Engineer: What surface does this nanobody cover on its target, an AlpA family phage regulatory protein from an Aliiglaciecola species?

Target: MNVHLNQHETKVNFMERQIKIIKLCDVMSLSNLSKTCIYRRVQNQLMPPPFSLGGRAVGYYEHEIKGVLSAMAAGYSDKEIKSLVVSLIEKRKQAADAFVSSIAA

Starting nanobody: QVQLVESGGGLVRTGGSLRLSCAASGSIFGLLEFKWYRQAPGLQREWIATIGYRMPPRYASSVEGRFTGSRENEETVYLYLNNLEPEDTAVYYCEVVDLAEREYYWGQGTQVTVSS

Predicted complex (target, then binder):
């Protein structure tokens, strides 16, 4: 059975879905990886990239980080993790568009 | 320390096009987000585009459909200005955000003048 690595997000209905943005310190805590290691994984497309929140604030999507960590724990190759990361980035716009449409004017 | 060079401004007629560029160097990890702003004389600075690190570009509603951002590489981005109108006349600024160091850098701006 093909199981999407973001199953948790796809199973949550809109009323229960939580989009959580976390900081680098939280990514380090969740992964037990150093700051430098996280940045190099981002450079190599082995971790989802951060994004600006305005001013000097920078964040990560918690579900994306947890998805990649789960794939790592499951023994996915670097090639498979890179493919996951590319897919997660492409879904960022789709998820935002779906959420905006669901709110309705 | 990031060093920033922006260019591409000029004088153009209504309906014309320009390509602005912003080049940044000296980032250790190259996790760079580029933002474009503009400021017309006597007005407040206005955000117009964000070209995020490995993210789809985002635009202000005032320019969406006419302006297109693209990333040449980790250190260089372009902003294509199409169907220019006189109200697009402004100094255009590039801001670079180093997402790893949480530092930002600001260019001196490039003048865009759209004549009727």
């Amino acid at each position: 059975m093909n199981v999407h690595l973001n199953q948790h997000e796809t199973k949550v209905n809109f009323m229960e879905r939580q989009i959580k943005i976390i900081k680098l310190c939280d990514v380090m805590s969740l992964s037990n990886l150093s700051k430098t290691c996280i940045y190099r994984r981002v450079q190599n497309q082995l971790m989802p990239p951060p994004f600006s929140l305005g001013g000097r604030a920078v964040g990560y999507y918690e579900h994306e980080i947890k998805g990649v960590l789960s794939a790592m724990a499951a023994g996915y190759s670097d090639k498979e993790i890179k493919s996951l990361v590319v897919s997660l980035i492409e879904k960022r716009k789709q998820a935002a568009d779906a959420f905006v449409s669901s709110i309705a004017a | 320390q990031v060093q920033l060079v922006e260019s591409g401004g000029g004088l153009v007629r209504t309906g014309g096009s320009l390509r602005l560029s912003c080049a940044a160097s000296g980032s250790i990890f190259g996790l760079l987000e580029f933002k474009w702003y503009r400021q017309a004389p006597g007005l407040q600075r206005e955000w117009i585009a964000t070209i995020g690190y490995r993210m789809p570009p985002r635009y202000a509603s005032s320019v969406e459909g006419r302006f297109t951002g693209s990333r040449e590489n980790e250190e260089t981005v372009y902003l294509y200005l199409n169907n220019l109108e006189p109200e697009d006349t402004a100094v255009y600024y590039c801001e670079v955000v180093d997402l790893a160091e949480r530092e930002y850098y600001w260019g001196q701006g490039t003048q865009v003048t759209v004549s009727s």

Analyst: It spans the helix bearing target Y39, V42 and Q43, the loop at P49 and P50, and the strands and turn from F51 to V58, reaching the helix around K93. Numbering is sequential along each chain. All structures and binding effects here are computed estimates, untested by experiment.

Engineer: The first variant has L31F, Y53F and R102E. Binder L31 touches target Y39 and V42, Y53 touches V42 and P49, and R102 contacts V58 and hydrogen-bonds to R56's backbone. What is expected?

Analyst: Binding is likely much impaired. No reliable pose emerges, so contacts cannot assign blame. The starting design remains the incumbent, the best so far.

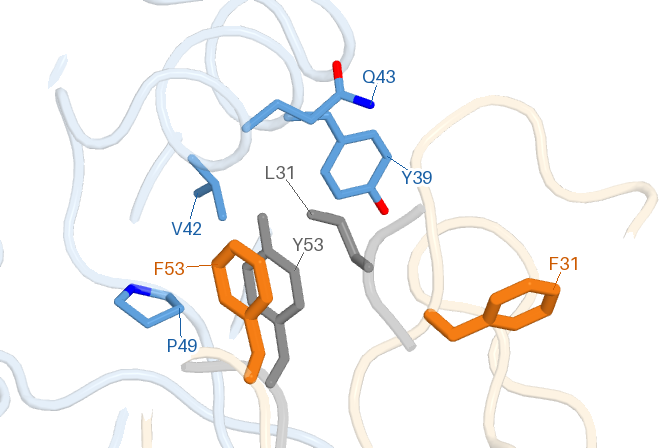
Binder Y53F and L31F near target Y39, V42, Q43 and P49, with old side chains gray, new ones orange and target residues blue. Dashes in these pictures mark polar contacts in a single prediction; some don't hold up in repeat predictions, and the text doesn't count them.

Engineer: Next come Y53F and R102E with R54Y. In CDR2, R54 hydrogen-bonds to target Q45 and Q43's backbone. How does complex formation fare?

Analyst: It is predicted to be disfavoured. Y54 keeps the Q43 bond and reaches target I89, but bonds to Q45 and R56 disappear, as does binder E33's to S52. F53 loses V42. These losses may outweigh the added packing.

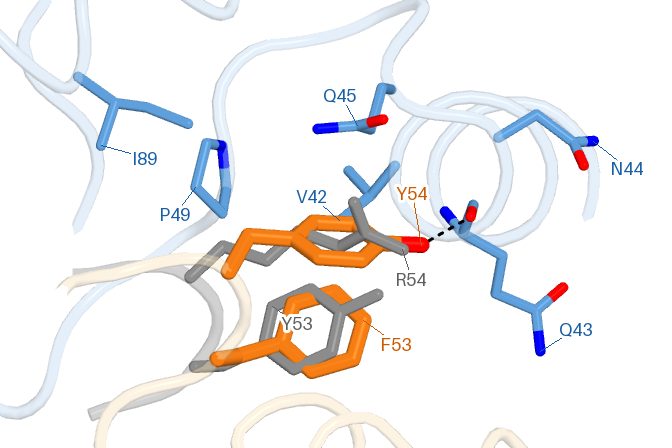
R54Y and Y53F near target V42, Q43, Q45, P49 and I89.

Engineer: Weaker or stronger with F29E, Y53E and L99W? Binder F29 rests on target Y39 and Q43, Y53 on V42 and P49, and CDR3's L99 on P50, F51, S52 and V58.

Analyst: Much weaker, by prediction, with no dependable pose. Glutamates suit these largely nonpolar contacts poorly, and tryptophan may crowd leucine's site.

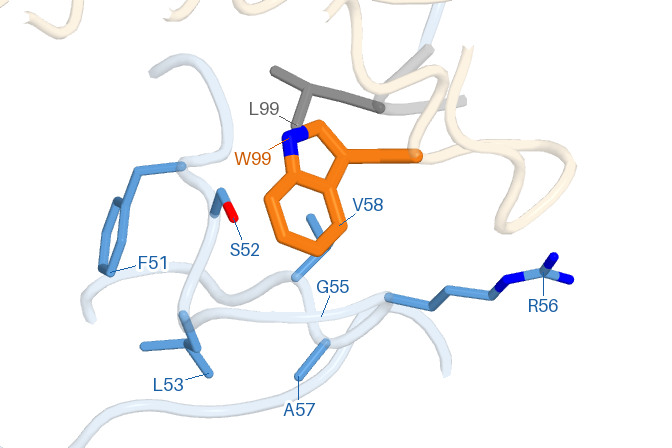
L99W overlaid on the incumbent's pose, near target F51, S52 and V58.

Engineer: Any benefit from I28T, L31F and R102E? CDR1's I28 has no lasting target contact, L31 meets target Y39 and V42, and R102 meets R56 and V58.

Analyst: Yes, a predicted benefit, making this the incumbent. F31 adds target Q43, while E102 keeps V58 but loses the R56 bond and T28 makes no lasting contact. Binder R54 gains a bond to V42's backbone, although E33 loses its S52 bond and Y53 loses V42. A broader ring against the helix may help, as may less positive charge beside target R56, but neither is isolated.

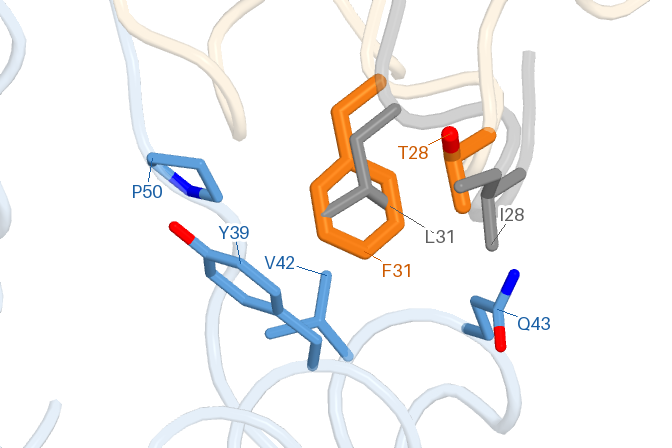
L31F and I28T, with target Y39, V42, Q43 and P50.

Engineer: What verdict for Y53R, E103K and Y104G? Binder Y53 touches target P49, E103 forms a salt bridge with R56, and Y104 lies against G55 and R56.

Analyst: Strongly unfavourable; predicted binding falls and the pose is uncertain. Lysine could repel target R56, while the other substitutions remove packing rings.

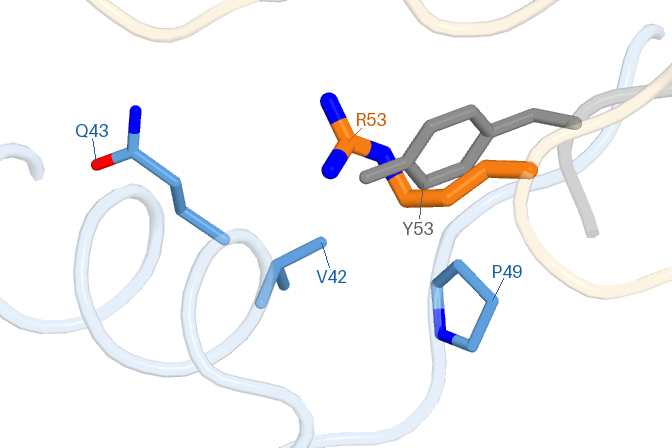
Y53R near target V42, Q43 and P49.

Engineer: What does Y53F alone do to affinity? The tyrosine still touches just target P49.

Analyst: It raises predicted affinity, giving a new incumbent. F53 contacts target V42, P49 and P50, so dropping the hydroxyl plausibly suits this nonpolar patch. Binder R58 also stops sitting close to the like-charged target K93. Yet this design differs from the first variant only by I28T, a contrast the contacts don't explain.

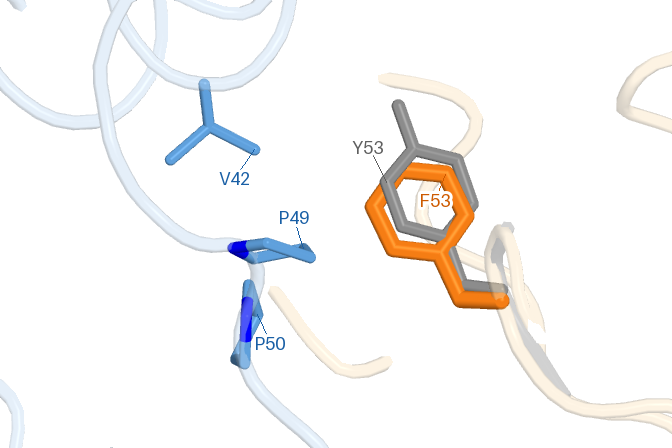
Y53F near target V42, P49 and P50.

Engineer: What is expected of V97F? This CDR3 valine only grazes target S52 and G55.

Analyst: Binding is likely much impaired, and no convincing pose appears. The larger ring may be hard to accommodate in this version of the binder.

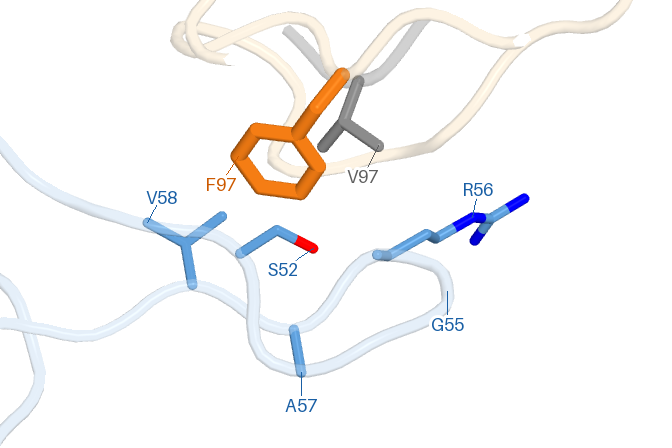
V97F overlaid on the incumbent's pose, near target S52, G55, R56 and V58.

Engineer: How does the complex fare with F29L, L99I and E103R? Binder F29 meets target Y39 and Q43, L99 covers P50 through S52 and V58, and E103 pairs with R56.

Analyst: Its formation is predicted to be strongly disfavoured. L29 loses target Q43, I99 loses F51 and S52, and R103 finds no stable partner. Thinner packing and the broken salt bridge probably both matter.

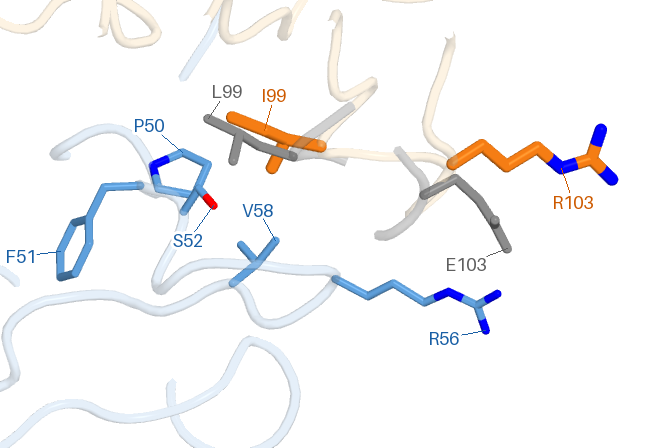
L99I and E103R near target P50, F51, S52, R56 and V58.

Engineer: Weaker or stronger with L99I, E102I and Y104L? Binder L99 has those same contacts, E102 touches target V58, and Y104 touches G55 and R56.

Analyst: Far weaker in the prediction, without a settled pose. All the new side chains are hydrophobic, which suggests that this stretch needs particular shapes too.

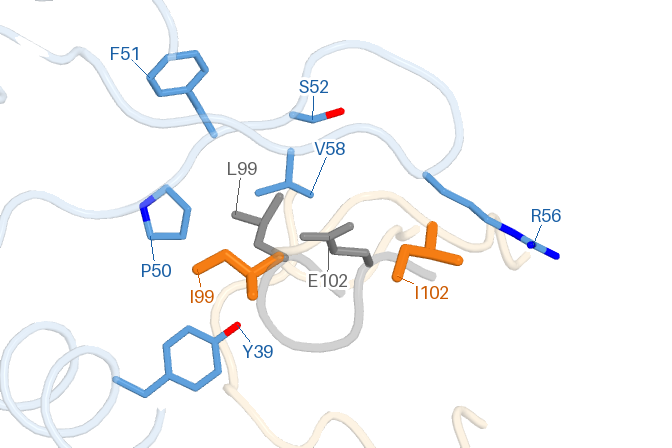
L99I and E102I overlaid on the incumbent's pose, near target P50, F51, R56 and V58.

Engineer: Any benefit from E33R, L99P and Y104L? Binder E33 brushes target S52, L99 sits on P50 through S52 and V58, and Y104 on G55 and R56.

Analyst: None; they are a large predicted liability, with no trustworthy pose. Proline could distort CDR3, though the other substitutions may contribute.

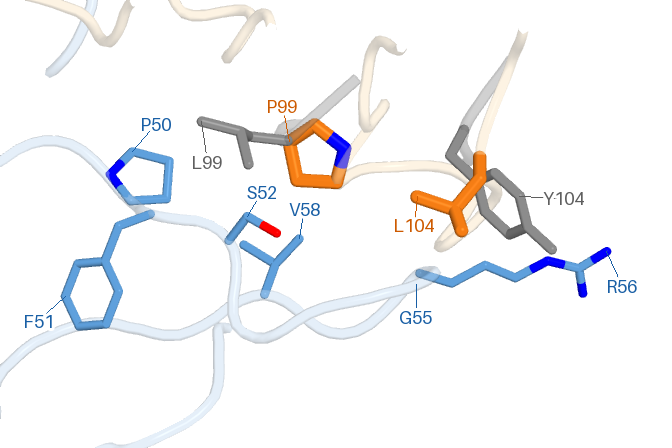
L99P and Y104L overlaid on the incumbent's pose, near target P50, F51, G55, R56 and V58.

Engineer: What verdict for R54Y, M55A and V97F? Binder R54 bonds to the backbone of target V42 and Q43, M55 touches R92 and K93, and V97 skims S52 and G55.

Analyst: Favourable; predicted binding rises, and this becomes the incumbent. Y54 lies against target P49 and I89, A55 loses contact, and F97 meets S52, R56 and V58. L99 cedes S52, while hydrogen bonds form from binder E102's backbone to R56 and from Y104 to G55's backbone. Since V97F alone fares badly, the CDR2 changes may let its ring settle.

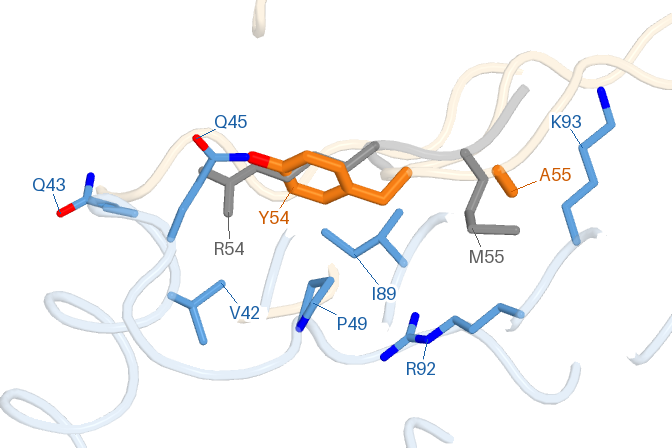
R54Y and M55A near target V42, Q43, P49, I89, R92 and K93.

Engineer: What does E33L do to affinity? The glutamate makes only glancing contact with target S52.

Analyst: It sharply lowers predicted affinity and leaves the pose unresolved. So slight a contact doesn't explain that; the glutamate might support the binder's own loops.

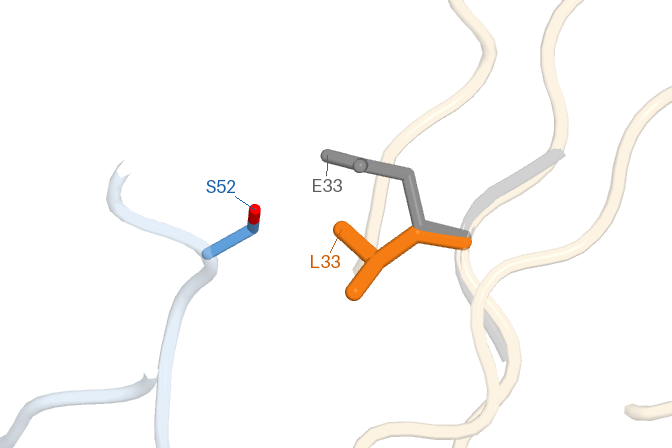
E33L overlaid on the incumbent's pose, beside target S52.

Engineer: What is expected of F31L, E101D and E102G? Binder F31 covers target Y39, V42 and Q43, E101 has no persistent contact, and E102 meets R56 and V58.

Analyst: Binding is likely much impaired, with no credible pose. Leucine offers the helix less surface, and glycine may loosen CDR3.

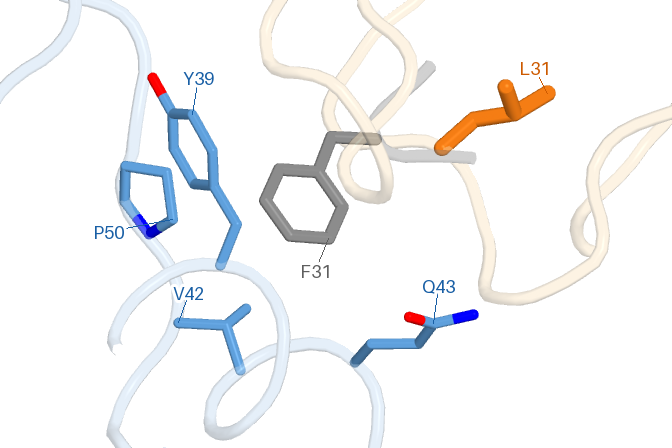
F31L near target Y39, V42, Q43 and P50.

Engineer: How does complex formation fare with F31V, F97V and L99W? Binder F31 has those helix contacts, F97 touches target S52, R56 and V58, and L99 touches P50, F51 and V58.

Analyst: It is predicted to be heavily disfavoured, and the pose is indeterminate. Shrinking two rings while enlarging the leucine probably spoils the fit.

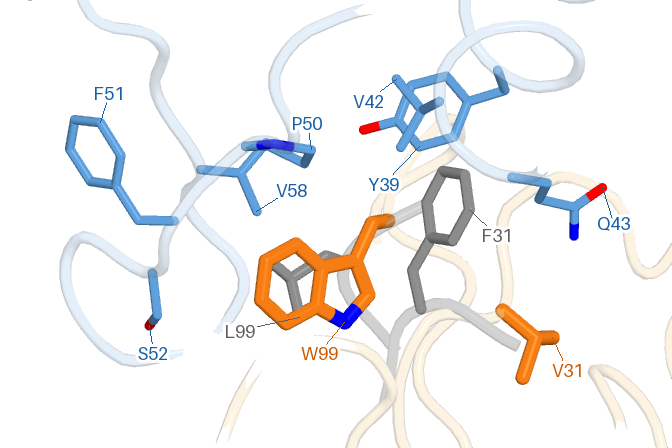
L99W and F31V near target Y39, V42, Q43, P50, F51 and V58.

Engineer: Weaker or stronger with Y104S? The tyrosine rests on target G55 and R56 and bonds to G55's backbone.

Analyst: Much weaker, as modelled. S104 loses contact and the binder shifts. Its F29 and L32 pick up target T36 and P50, but F31 loses all its helix contacts. The tyrosine appears to anchor the whole pose.

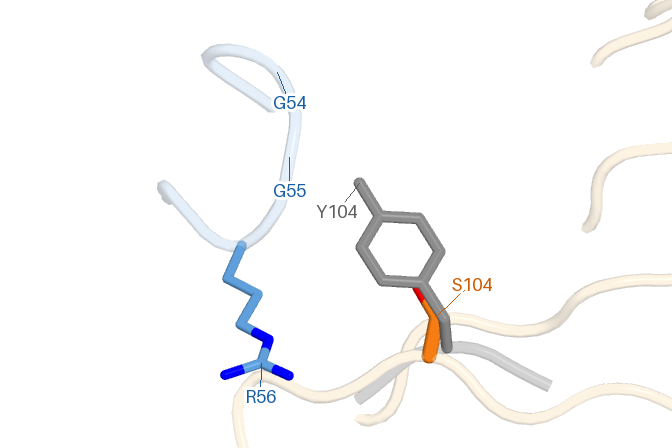
Y104S near target G54, G55 and R56.

Engineer: Any benefit from F31L, E33L and Y104F? Binder F31 meets target Y39, V42 and Q43, E33 grazes S52, and Y104 holds G55 and R56.

Analyst: None; the predicted cost is large. F104 keeps the packing but, lacking a hydroxyl, loses the G55 bond. L31 and F29 both lose target Q43, and L33 still only grazes S52. E33L is predicted to be damaging alone, so the hydroxyl's share is unclear.

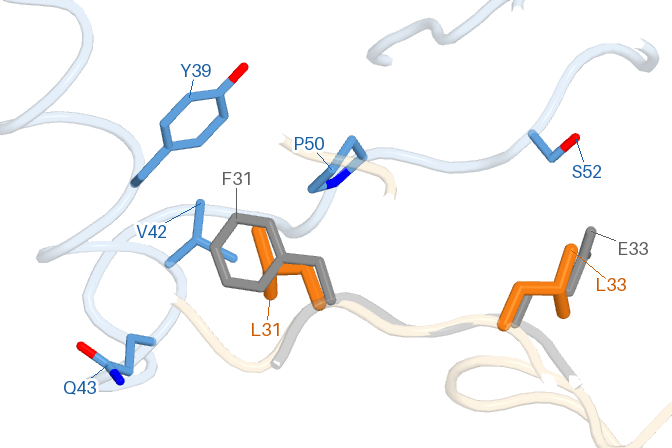
F31L and E33L near target Y39, V42, Q43 and S52.

Engineer: What verdict for F29Y, L99I and Y104L? Binder F29 touches target Y39 and Q43, bonding to Q43 through its backbone. L99 meets P50, F51 and V58, and Y104 meets G55 and R56.

Analyst: Very unfavourable; predicted binding drops, with no firm pose. Losing the anchoring tyrosine could suffice, so this says little about F29Y.

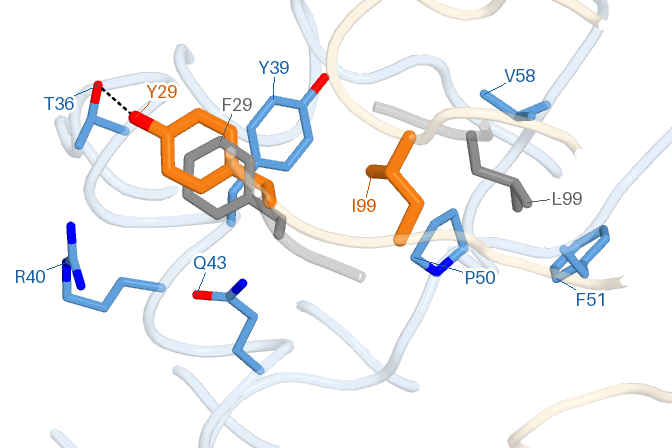
F29Y and L99I near target Y39, Q43, P50, F51 and V58.

Engineer: What do F31W, F97E and L99T do to affinity? Binder F31 covers target Y39, V42 and Q43, F97 covers S52, R56 and V58, and L99 covers P50, F51 and V58.

Analyst: They greatly lower predicted affinity, and no clear pose results. Polar replacements probably strip nonpolar cover from target V58, while tryptophan may crowd the helix.

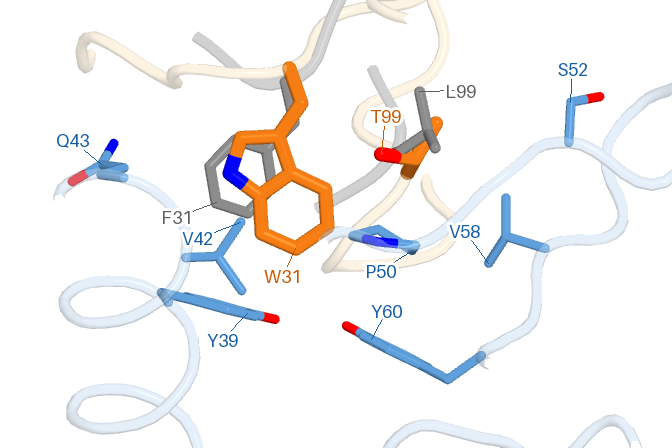
F31W and L99T near target Y39, V42, Q43, P50 and V58.

Engineer: Which design is best overall?

Analyst: The incumbent carrying I28T, L31F, Y53F, R54Y, M55A, V97F and R102E. It has a confidently modelled interface and is predicted to bind far better than the start.

Final nanobody: QVQLVESGGGLVRTGGSLRLSCAASGSTFGFLEFKWYRQAPGLQREWIATIGFYAPPRYASSVEGRFTGSRENEETVYLYLNNLEPEDTAVYYCEVFDLAEEEYYWGQGTQVTVSS

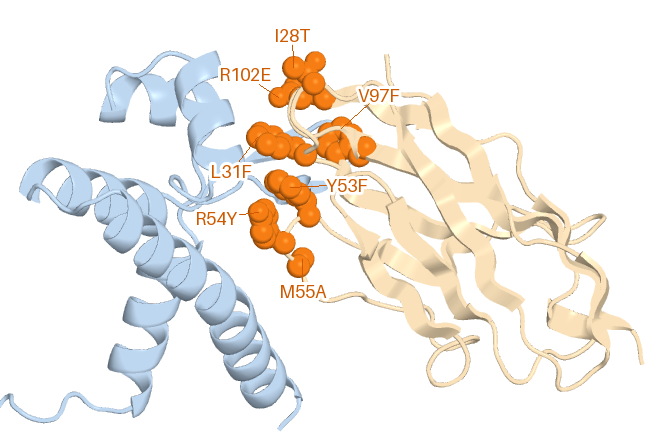
The whole final complex, with target pale blue, binder pale orange and side chains that differ from the start as orange spheres.

Engineer: What does this target want from a binder?

Analyst: The predictions favour broad aromatic packing with a few polar anchors. Binder F29 and F31 cover the helix at target Y39 and Q43, where binder A100 adds a backbone bond to Y39. Binder F53 and Y54 surround target P49, while F97 and L99 share V58. At the turn around target G55 and R56, the predictions favour E102's backbone bond, an acidic residue at binder 103 and tyrosine at 104.

They disfavour shrinking Y104 or putting leucine in place of E33, despite its slight contact. Variants that replace L99, put a charge at binder 53 or make 103 positive also fare badly, though always alongside other substitutions. Context matters as well: F53 and F97 each appear in both poor and improved designs, and F97 is favoured only alongside Y54 and A55.